User: The target is a nucleotidyltransferase domain-containing protein from the Terrabacteria group, and the binder is a 93-residue minibinder.

Target sequence: MGAEGAREPVTAGAENAPHTGATGIPDQVRSALRACFQAYPWVKRVLVFGSRARGDAEERSDIDLAVEAPGASEHQWLELYFAIEELDTLLKIDLVRLEHASDELRREILSHGVTVYERS

Starting binder: RADILAALEKGFGPDGEEVLDYFQSMRLPDSPPDPRVGGRRIELDLDDPEVRAIRDAFAADIERVPPNDERAQRKAFRNFERAAFYLVLDRQQ

Folding the sequences together gives this model.
């Protein structure tokens, strides 16, 4: 693997491991999540928090997502909730509605969370 | 969620009492995650024929699910949750 545009050496297992990037979320799941959130115009921003944001997640760890959805109705929230539950993954995805989180949890999310989706 | 998955592992009884216990333990999804802060619990009455229909549909779904098929188990439960949550919200309008 010379200097032909690739800057990092290939290591055993690294090319076969799921790419997680800064979010700690496997690329396929992250792409599915972003496509899902795009379908709901009232979703403003989504952050990953918890172990995947801290970088200490295991492969099977839950995905904790905080969703900023000001003004969404309970019915709209249910639509998103079930759209996320229907994604083709066995990883457990836990949604927290940011506007309804306790002050303590909201501070944790905003201080240490990593944005995974933001509507332009 | 963990207690729900544990009950599915035990193989839900066909008489529906364990299904009802899950109904009454559920909270609406946008409730605060800390139970000490509160939240809106689902409260459904078995005298209500729509509630019985949801119970019966879930019992039929779970009877068809192979014991080791986690994806099918989760789908059956998602169908149940969907019916229950929408019933609660529709009645609060």
């Amino acid at each position: 693997m010379g200097a032909e545009g690739a800057r990092e050496p290939v290591t055993a297992g690294a090319e076969n491991a799921p790419h997680t990037g800064a979010t700690g979320i496997p690329d396929q799941v992250r792409s599915a999540l972003r496509a899902c959130f795009q379908a709901y115009p009232w979703v403003k921003r989504v952050l990953v928090f918890g172990s995947r944001a801290r970088g200490d997640a295991e492969e099977r760890s839950d995905i904790d997502l905080a969703v900023e959805a000001p003004g969404a109705s309970e019915h709209q929230w249910l639509e998103l909730y079930f759209a996320i539950e229907e994604l083709d993954t066995l990883l457990k995805i836990d949604l927290v509605r940011l506007e309804h989180a306790s002050d303590e949890l909201r501070r944790e999310i905003l201080s240490h969370g990593v944005t995974v989706y933001e509507r332009s | 969620r963990a207690d729900i998955l544990a009950a599915l592992e035990k193989g839900f009884g066909p008489d529906g009492e364990e299904v009802l216990d899950y109904f009454q333990s559920m909270r609406l999804p946008d409730s605060p995650p800390d139970p000490r802060v509160g939240g809106r619990r689902i409260e459904l009455d078995l005298d209500d024929p729509e509630v019985r229909a949801i119970r019966d549909a879930f019992a039929a779904d779970i009877e068809r699910v192979p014991p080791n098929d986690e994806r099918a188990q989760r789908k059956a439960f998602r169908n149940f949750e969907r019916a229950a949550f929408y019933l609660v919200l529709d009645r609060q309008q």

Where do they meet?

Model: The site centers on a target helix where Trp77, Leu78, Tyr81 and Phe82 lie among the acidic Glu74, Glu79, Glu85 and Glu86, and it extends to nearby strand and loop residues, including Arg97 and His100. The binder meets it with helix 4 and with the loop residues Pro29, Asp30, Pro33 and Arg40. All structures here are predictions, and every binding outcome is computed from them rather than measured.

User: What does R71E/E81I do to the starting design?

Model: Predicted binding is weaker. In the starting binder's helix 4, Arg71 forms a salt bridge with target Asp88, while Glu81 rests on target Phe82 near the like-charged Glu85. Isoleucine should relieve that repulsion, but Glu71 could introduce another. The design has no reliable pose, so neither mutation can be singled out.

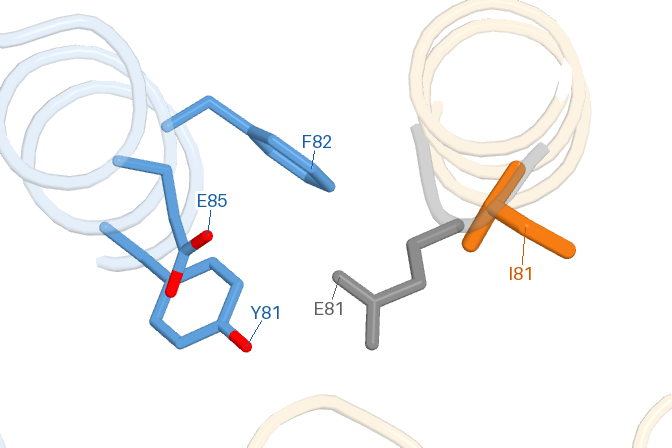
Binder mutation E81I, with the old side chain in gray, the new one in orange, and target Tyr81, Phe82 and Glu85 in blue. Only one of the repeated predictions is pictured each time, with dashes for its possible hydrogen bonds; the text goes by what most predictions agree on, which may be fewer bonds.

User: How about R74Y/R82Y?

Model: It ranks worse than the start. Binder Arg74 hydrogen-bonds to the backbone of target Leu90, whereas Tyr74 only grazes target Glu85. Binder Tyr82 packs against target Leu78 and Phe82 but gives up arginine's salt bridge to Glu86. Binder Asp30 and Arg71 lose their salt bridges too, so aromatic packing seems a poor trade for these polar contacts.

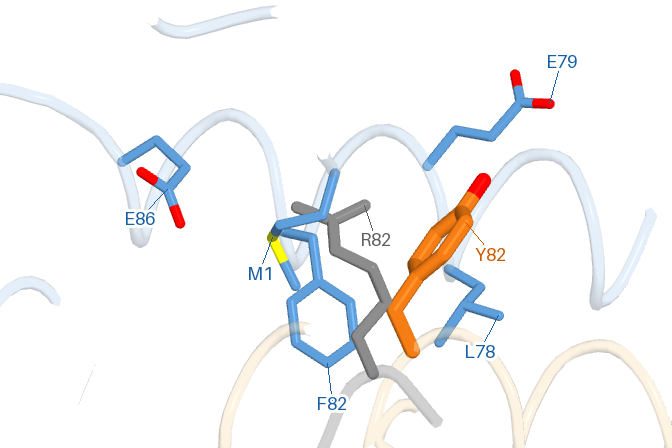
Binder mutation R82Y, with target residues including Leu78, Phe82 and Glu86.

User: What happens with R1K/E81W?

Model: Predicted affinity is lower. Binder Arg1, at the chain's tip, only brushes target Lys92, and lysine keeps its charge. Tryptophan at binder position 81 may be too bulky beside target Phe82, though the modelled placement is too uncertain to confirm this.

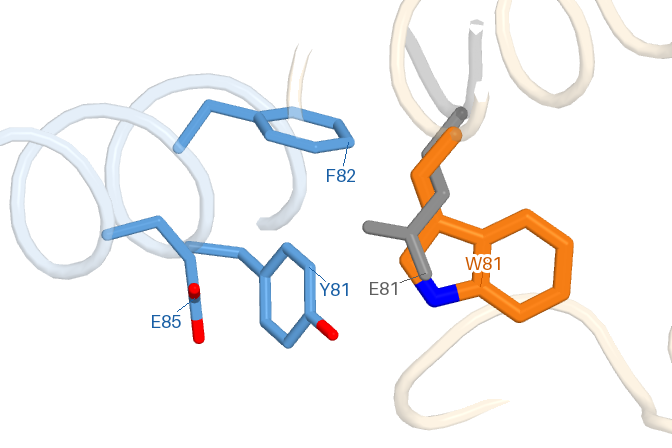
Binder mutation E81W beside target Tyr81, Phe82 and Glu85.

User: And R1H/F85L?

Model: The pair is computed to be unfavorable. Unlike the peripheral Arg1, the binder's Phe85 sits centrally, reaching from helix 4 to target Leu78, Tyr81 and Phe82. Leucine might cover this hydrophobic patch less fully than a ring does, but there is no dependable pose to check.

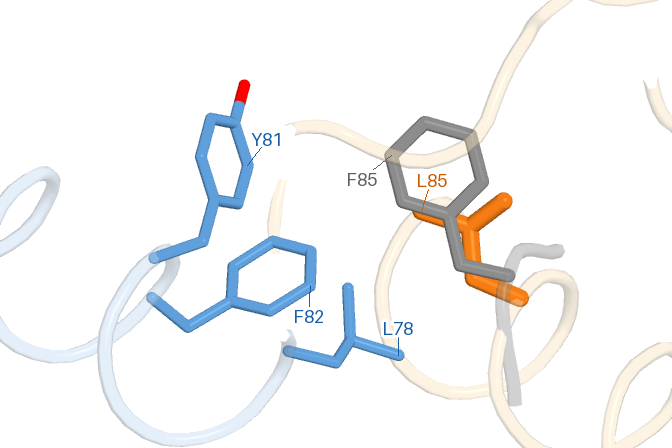
Binder mutation F85L with target Leu78, Tyr81 and Phe82.

User: How does R40L/R82S fare?

Model: Predicted binding is far weaker. In the start, binder Arg40 pairs with target Glu74, and binder Arg82 pairs with target Glu86 while lying against Phe82. Neither replacement can form a salt bridge. Losing a tether at each end of the target helix may be why no clear binding mode emerges.

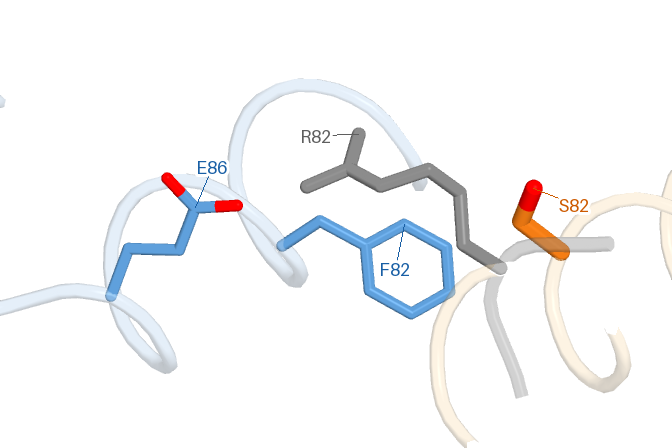
Binder mutation R82S near target Phe82 and Glu86.

User: What about R82L/F85Y?

Model: It ranks far worse, and its position on the target is uncertain. Leucine at binder position 82 offers a nonpolar surface for target Phe82 but no charge for Glu86. Tyrosine adds a hydroxyl to the binder ring facing target Leu78. The missing charge is a plausible cause, though this design cannot separate the two mutations.

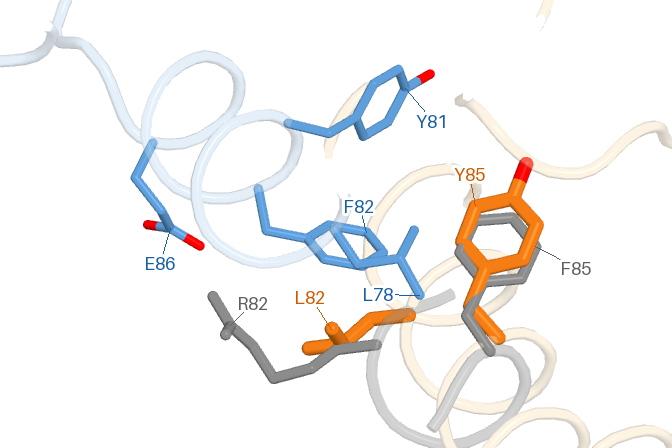
Binder mutations R82L/F85Y with target Leu78, Tyr81, Phe82 and Glu86.

User: What comes of R1K/R40H?

Model: Predicted affinity drops, so the start remains the running best. Histidine is shorter than arginine and mostly neutral, making it an unlikely substitute in the salt bridge from binder position 40 to target Glu74. The change at the binder's tip looks milder, but without a trustworthy pose this is inference.

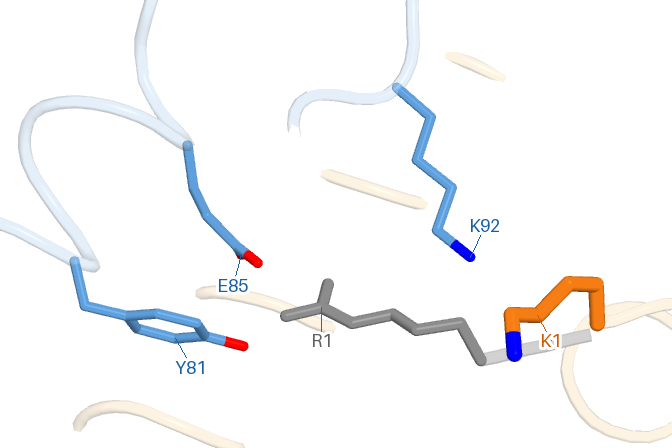
Binder mutation R1K, laid onto the earlier design's pose, with target Tyr81, Glu85 and Lys92.

User: How does E81R/Y86F compare?

Model: Predicted binding is stronger, and this becomes the running best. Binder Arg81 keeps the contact with target Phe82 and replaces the like-charge pairing at target Glu85 with a salt bridge. Binder Phe86, also in helix 4, retains tyrosine's contacts with target His75 and Leu78 and adds Glu79. Elsewhere, binder Arg78 gains target Phe82, while binder Asp30 and Phe85 lose some contacts. The charge reversal is an appealing explanation, but either mutation could contribute.

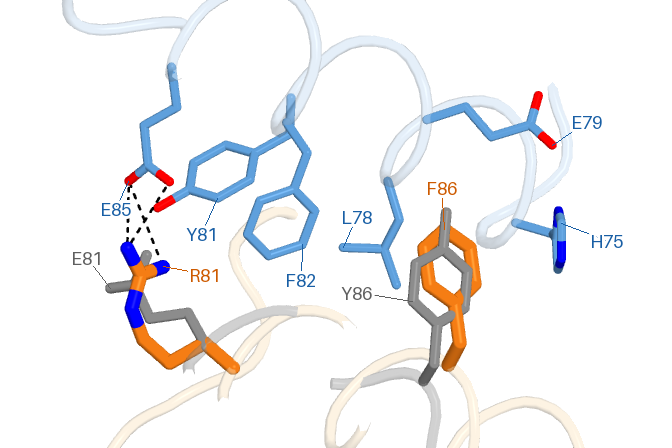
Binder mutations E81R/Y86F with target residues including His75, Leu78, Glu79, Phe82 and Glu85.

User: With those carried forward, what does D30L/L89D do?

Model: It is computed to be strongly unfavorable. Binder Asp30 hydrogen-bonds to target His100, whereas Leu30 merely skims target Glu74. In helix 4, binder Leu89 covers target Glu74, His75 and Leu78; Asp89 keeps the latter two and hydrogen-bonds to His75, but brings negative charge toward an acidic surface. Binder Arg40 also loses its salt bridge, and binder Pro29 its contact with target Leu78, suggesting a loosened loop.

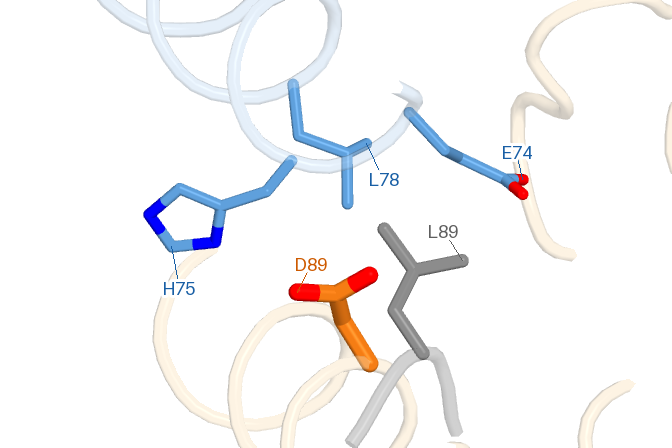
Binder mutation L89D beside target Glu74, His75 and Leu78.

User: And R78I/R82K?

Model: Predicted affinity is about the same, and the running best stands. Binder Lys82 preserves both the packing on target Phe82 and the salt bridge to Glu86. In helix 4, binder Arg78 spans target Phe82, Glu85 and Glu86, while Ile78 reaches only Glu85. New hydrogen bonds may compensate, from binder Arg74 to the backbone of target Thr89 and from binder Arg81 to target Tyr81.

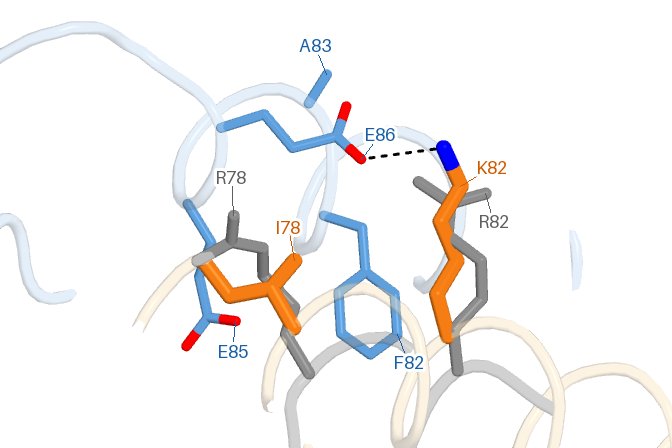
Binder mutations R78I/R82K with target Phe82, Ala83, Glu85 and Glu86.

User: What is the result of R82D/F86Y?

Model: It ranks far worse than the running best, with no convincing bound arrangement. Binder position 86 simply regains its original tyrosine, but aspartate at position 82 puts an acid where arginine pairs with target Glu86. Turning attraction into repulsion is probably the larger cost.

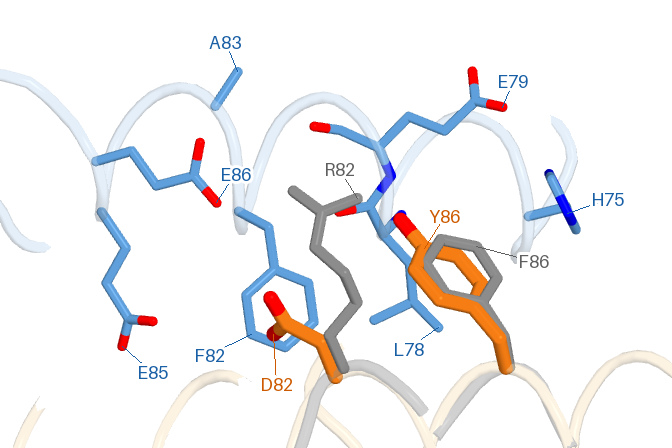
Binder mutations R82D/F86Y, laid onto the earlier design's pose, with target residues including His75, Leu78, Phe82 and Glu86.

User: How about D30F/R82K?

Model: Predicted binding weakens. Binder Lys82 again holds target Phe82 and Glu86. Binder Phe30 gives up the hydrogen bond to target His100 and leans on Leu78 instead, and the pose shifts, bringing binder Val37 against target Val96. Since lysine keeps arginine's contacts, the loop mutation is the likelier cause.

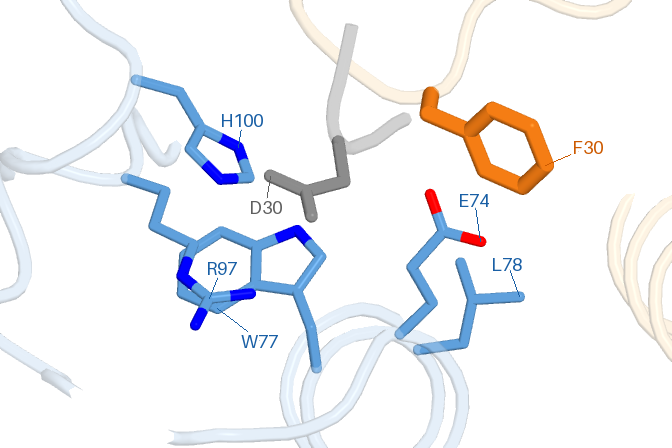
Binder mutation D30F with target Glu74, Trp77, Leu78, Arg97 and His100.

User: What does R82E/F85L give?

Model: Predicted affinity is much lower. Binder Glu82 still touches target Phe82, but cannot form the salt bridge to Glu86. Binder Leu85 reaches target Leu78 and Phe82, just as phenylalanine does. With the packing partners preserved, charge looks like the main problem, although the smaller leucine may add to it.

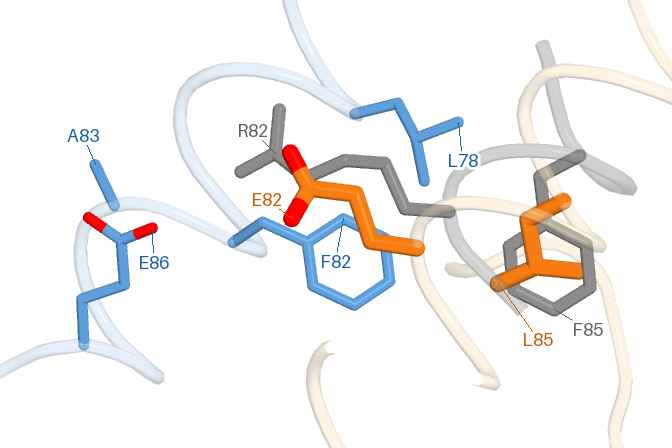
Binder mutations R82E/F85L with target Leu78, Phe82, Ala83 and Glu86.

User: And P32E/L89V?

Model: This pair is computed to be favorable and joins the running best. Binder Val89 meets target Glu74, His75 and Leu78, as leucine does. Binder position 32 stays marginal, brushing target His100 as proline and Val96, Ser102 and Leu105 as glutamate. Those contacts do not explain the gain, but the loop may settle more closely: binder Leu28, Ser31 and Pro33 now pack against target Leu78, His100 and Asp94, respectively.

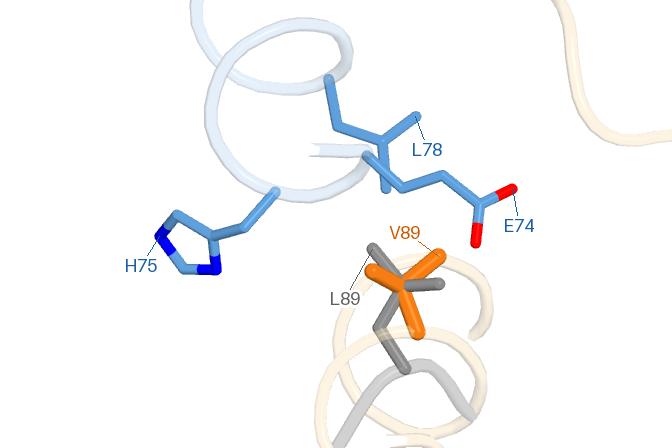
Binder mutation L89V beside target Glu74, His75 and Leu78.

User: On that background, what about L28F/P29A?

Model: Predicted binding is much weaker. Binder Leu28 and Pro29 both rest on target Leu78, and the proline also contacts target Tyr81 and makes a backbone hydrogen bond to Trp77. Neither replacement keeps a stable contact, and even binder Arg82 loses its salt bridge. Extra bulk, the loss of proline's rigidity, or both may unseat the loop.

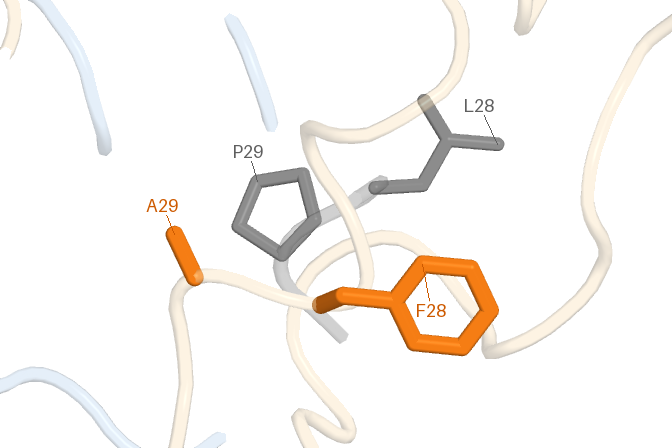
Binder mutations L28F/P29A, with the old binder laid onto the new pose and no target residue near enough to draw.

User: How does S25T/F85Y fare?

Model: It ranks better and becomes the running best. Binder loop position 25 has no lasting target contact as either serine or threonine, and binder Tyr85 keeps phenylalanine's packing on target Leu78 and Phe82. Binder Ser31 trades packing on target His100 for a hydrogen bond to its backbone, binder Pro33 gains target Phe49, and binder Phe86 loses target Phe82. These contacts do not reveal which mutation helps. Tyrosine's fit here does suggest that R82L is the liability in R82L/F85Y, though the backgrounds differ.

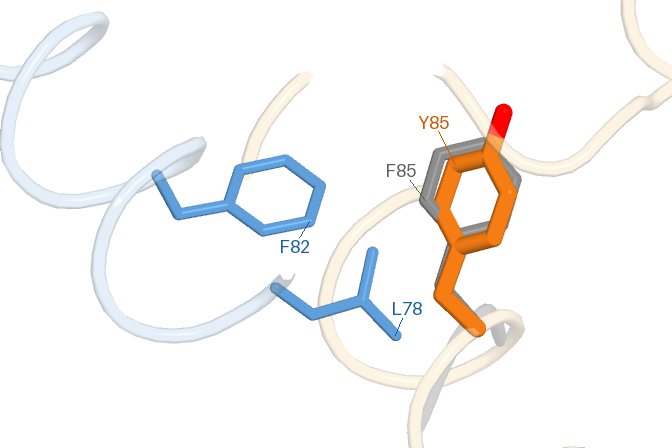
Binder mutation F85Y against target Leu78 and Phe82.

User: Which design is best overall?

Model: The one carrying S25T/P32E/E81R/F85Y/Y86F/L89V. It ranks far better than the start, and its interface is predicted with confidence.

Final binder: RADILAALEKGFGPDGEEVLDYFQTMRLPDSEPDPRVGGRRIELDLDDPEVRAIRDAFAADIERVPPNDERAQRKAFRNFRRAAYFLVVDRQQ

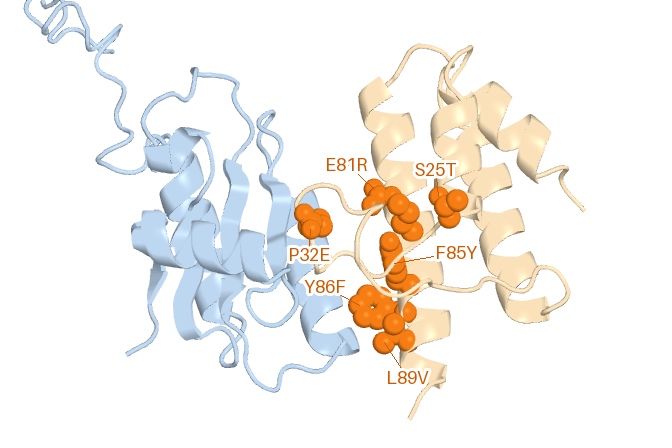
The whole final complex, with the target in pale blue, the binder in pale orange, and side chains that differ from the start as orange spheres.

User: So what does this target want from a binder?

Model: The predictions favor a hydrophobic center flanked by positive charge. On binder helix 4, that means aromatic rings at 85 and 86 and a compact nonpolar side chain at 89, gathered around target Leu78. Binder Arg40, Arg81 and Arg82 pair with target Glu74, Glu85 and Glu86, respectively. The evidence is fullest at binder position 82, where lysine can keep the contacts but every design lacking the positive charge ranks worse.

In the binder loop, the predictions favor keeping Leu28 and Pro29 against target Leu78, the small polar Asp30 and Ser31 hydrogen-bonded to target His100, and Pro33 against target Phe49, Asp94 and Val96.

They argue against acids at binder positions 82 and 89, hydrophobic residues at 30 and 81, leucine at 85, and replacing Arg40 or the Leu28 and Pro29 pair. Because the mutations all come in pairs, each preference at a single position remains an inference.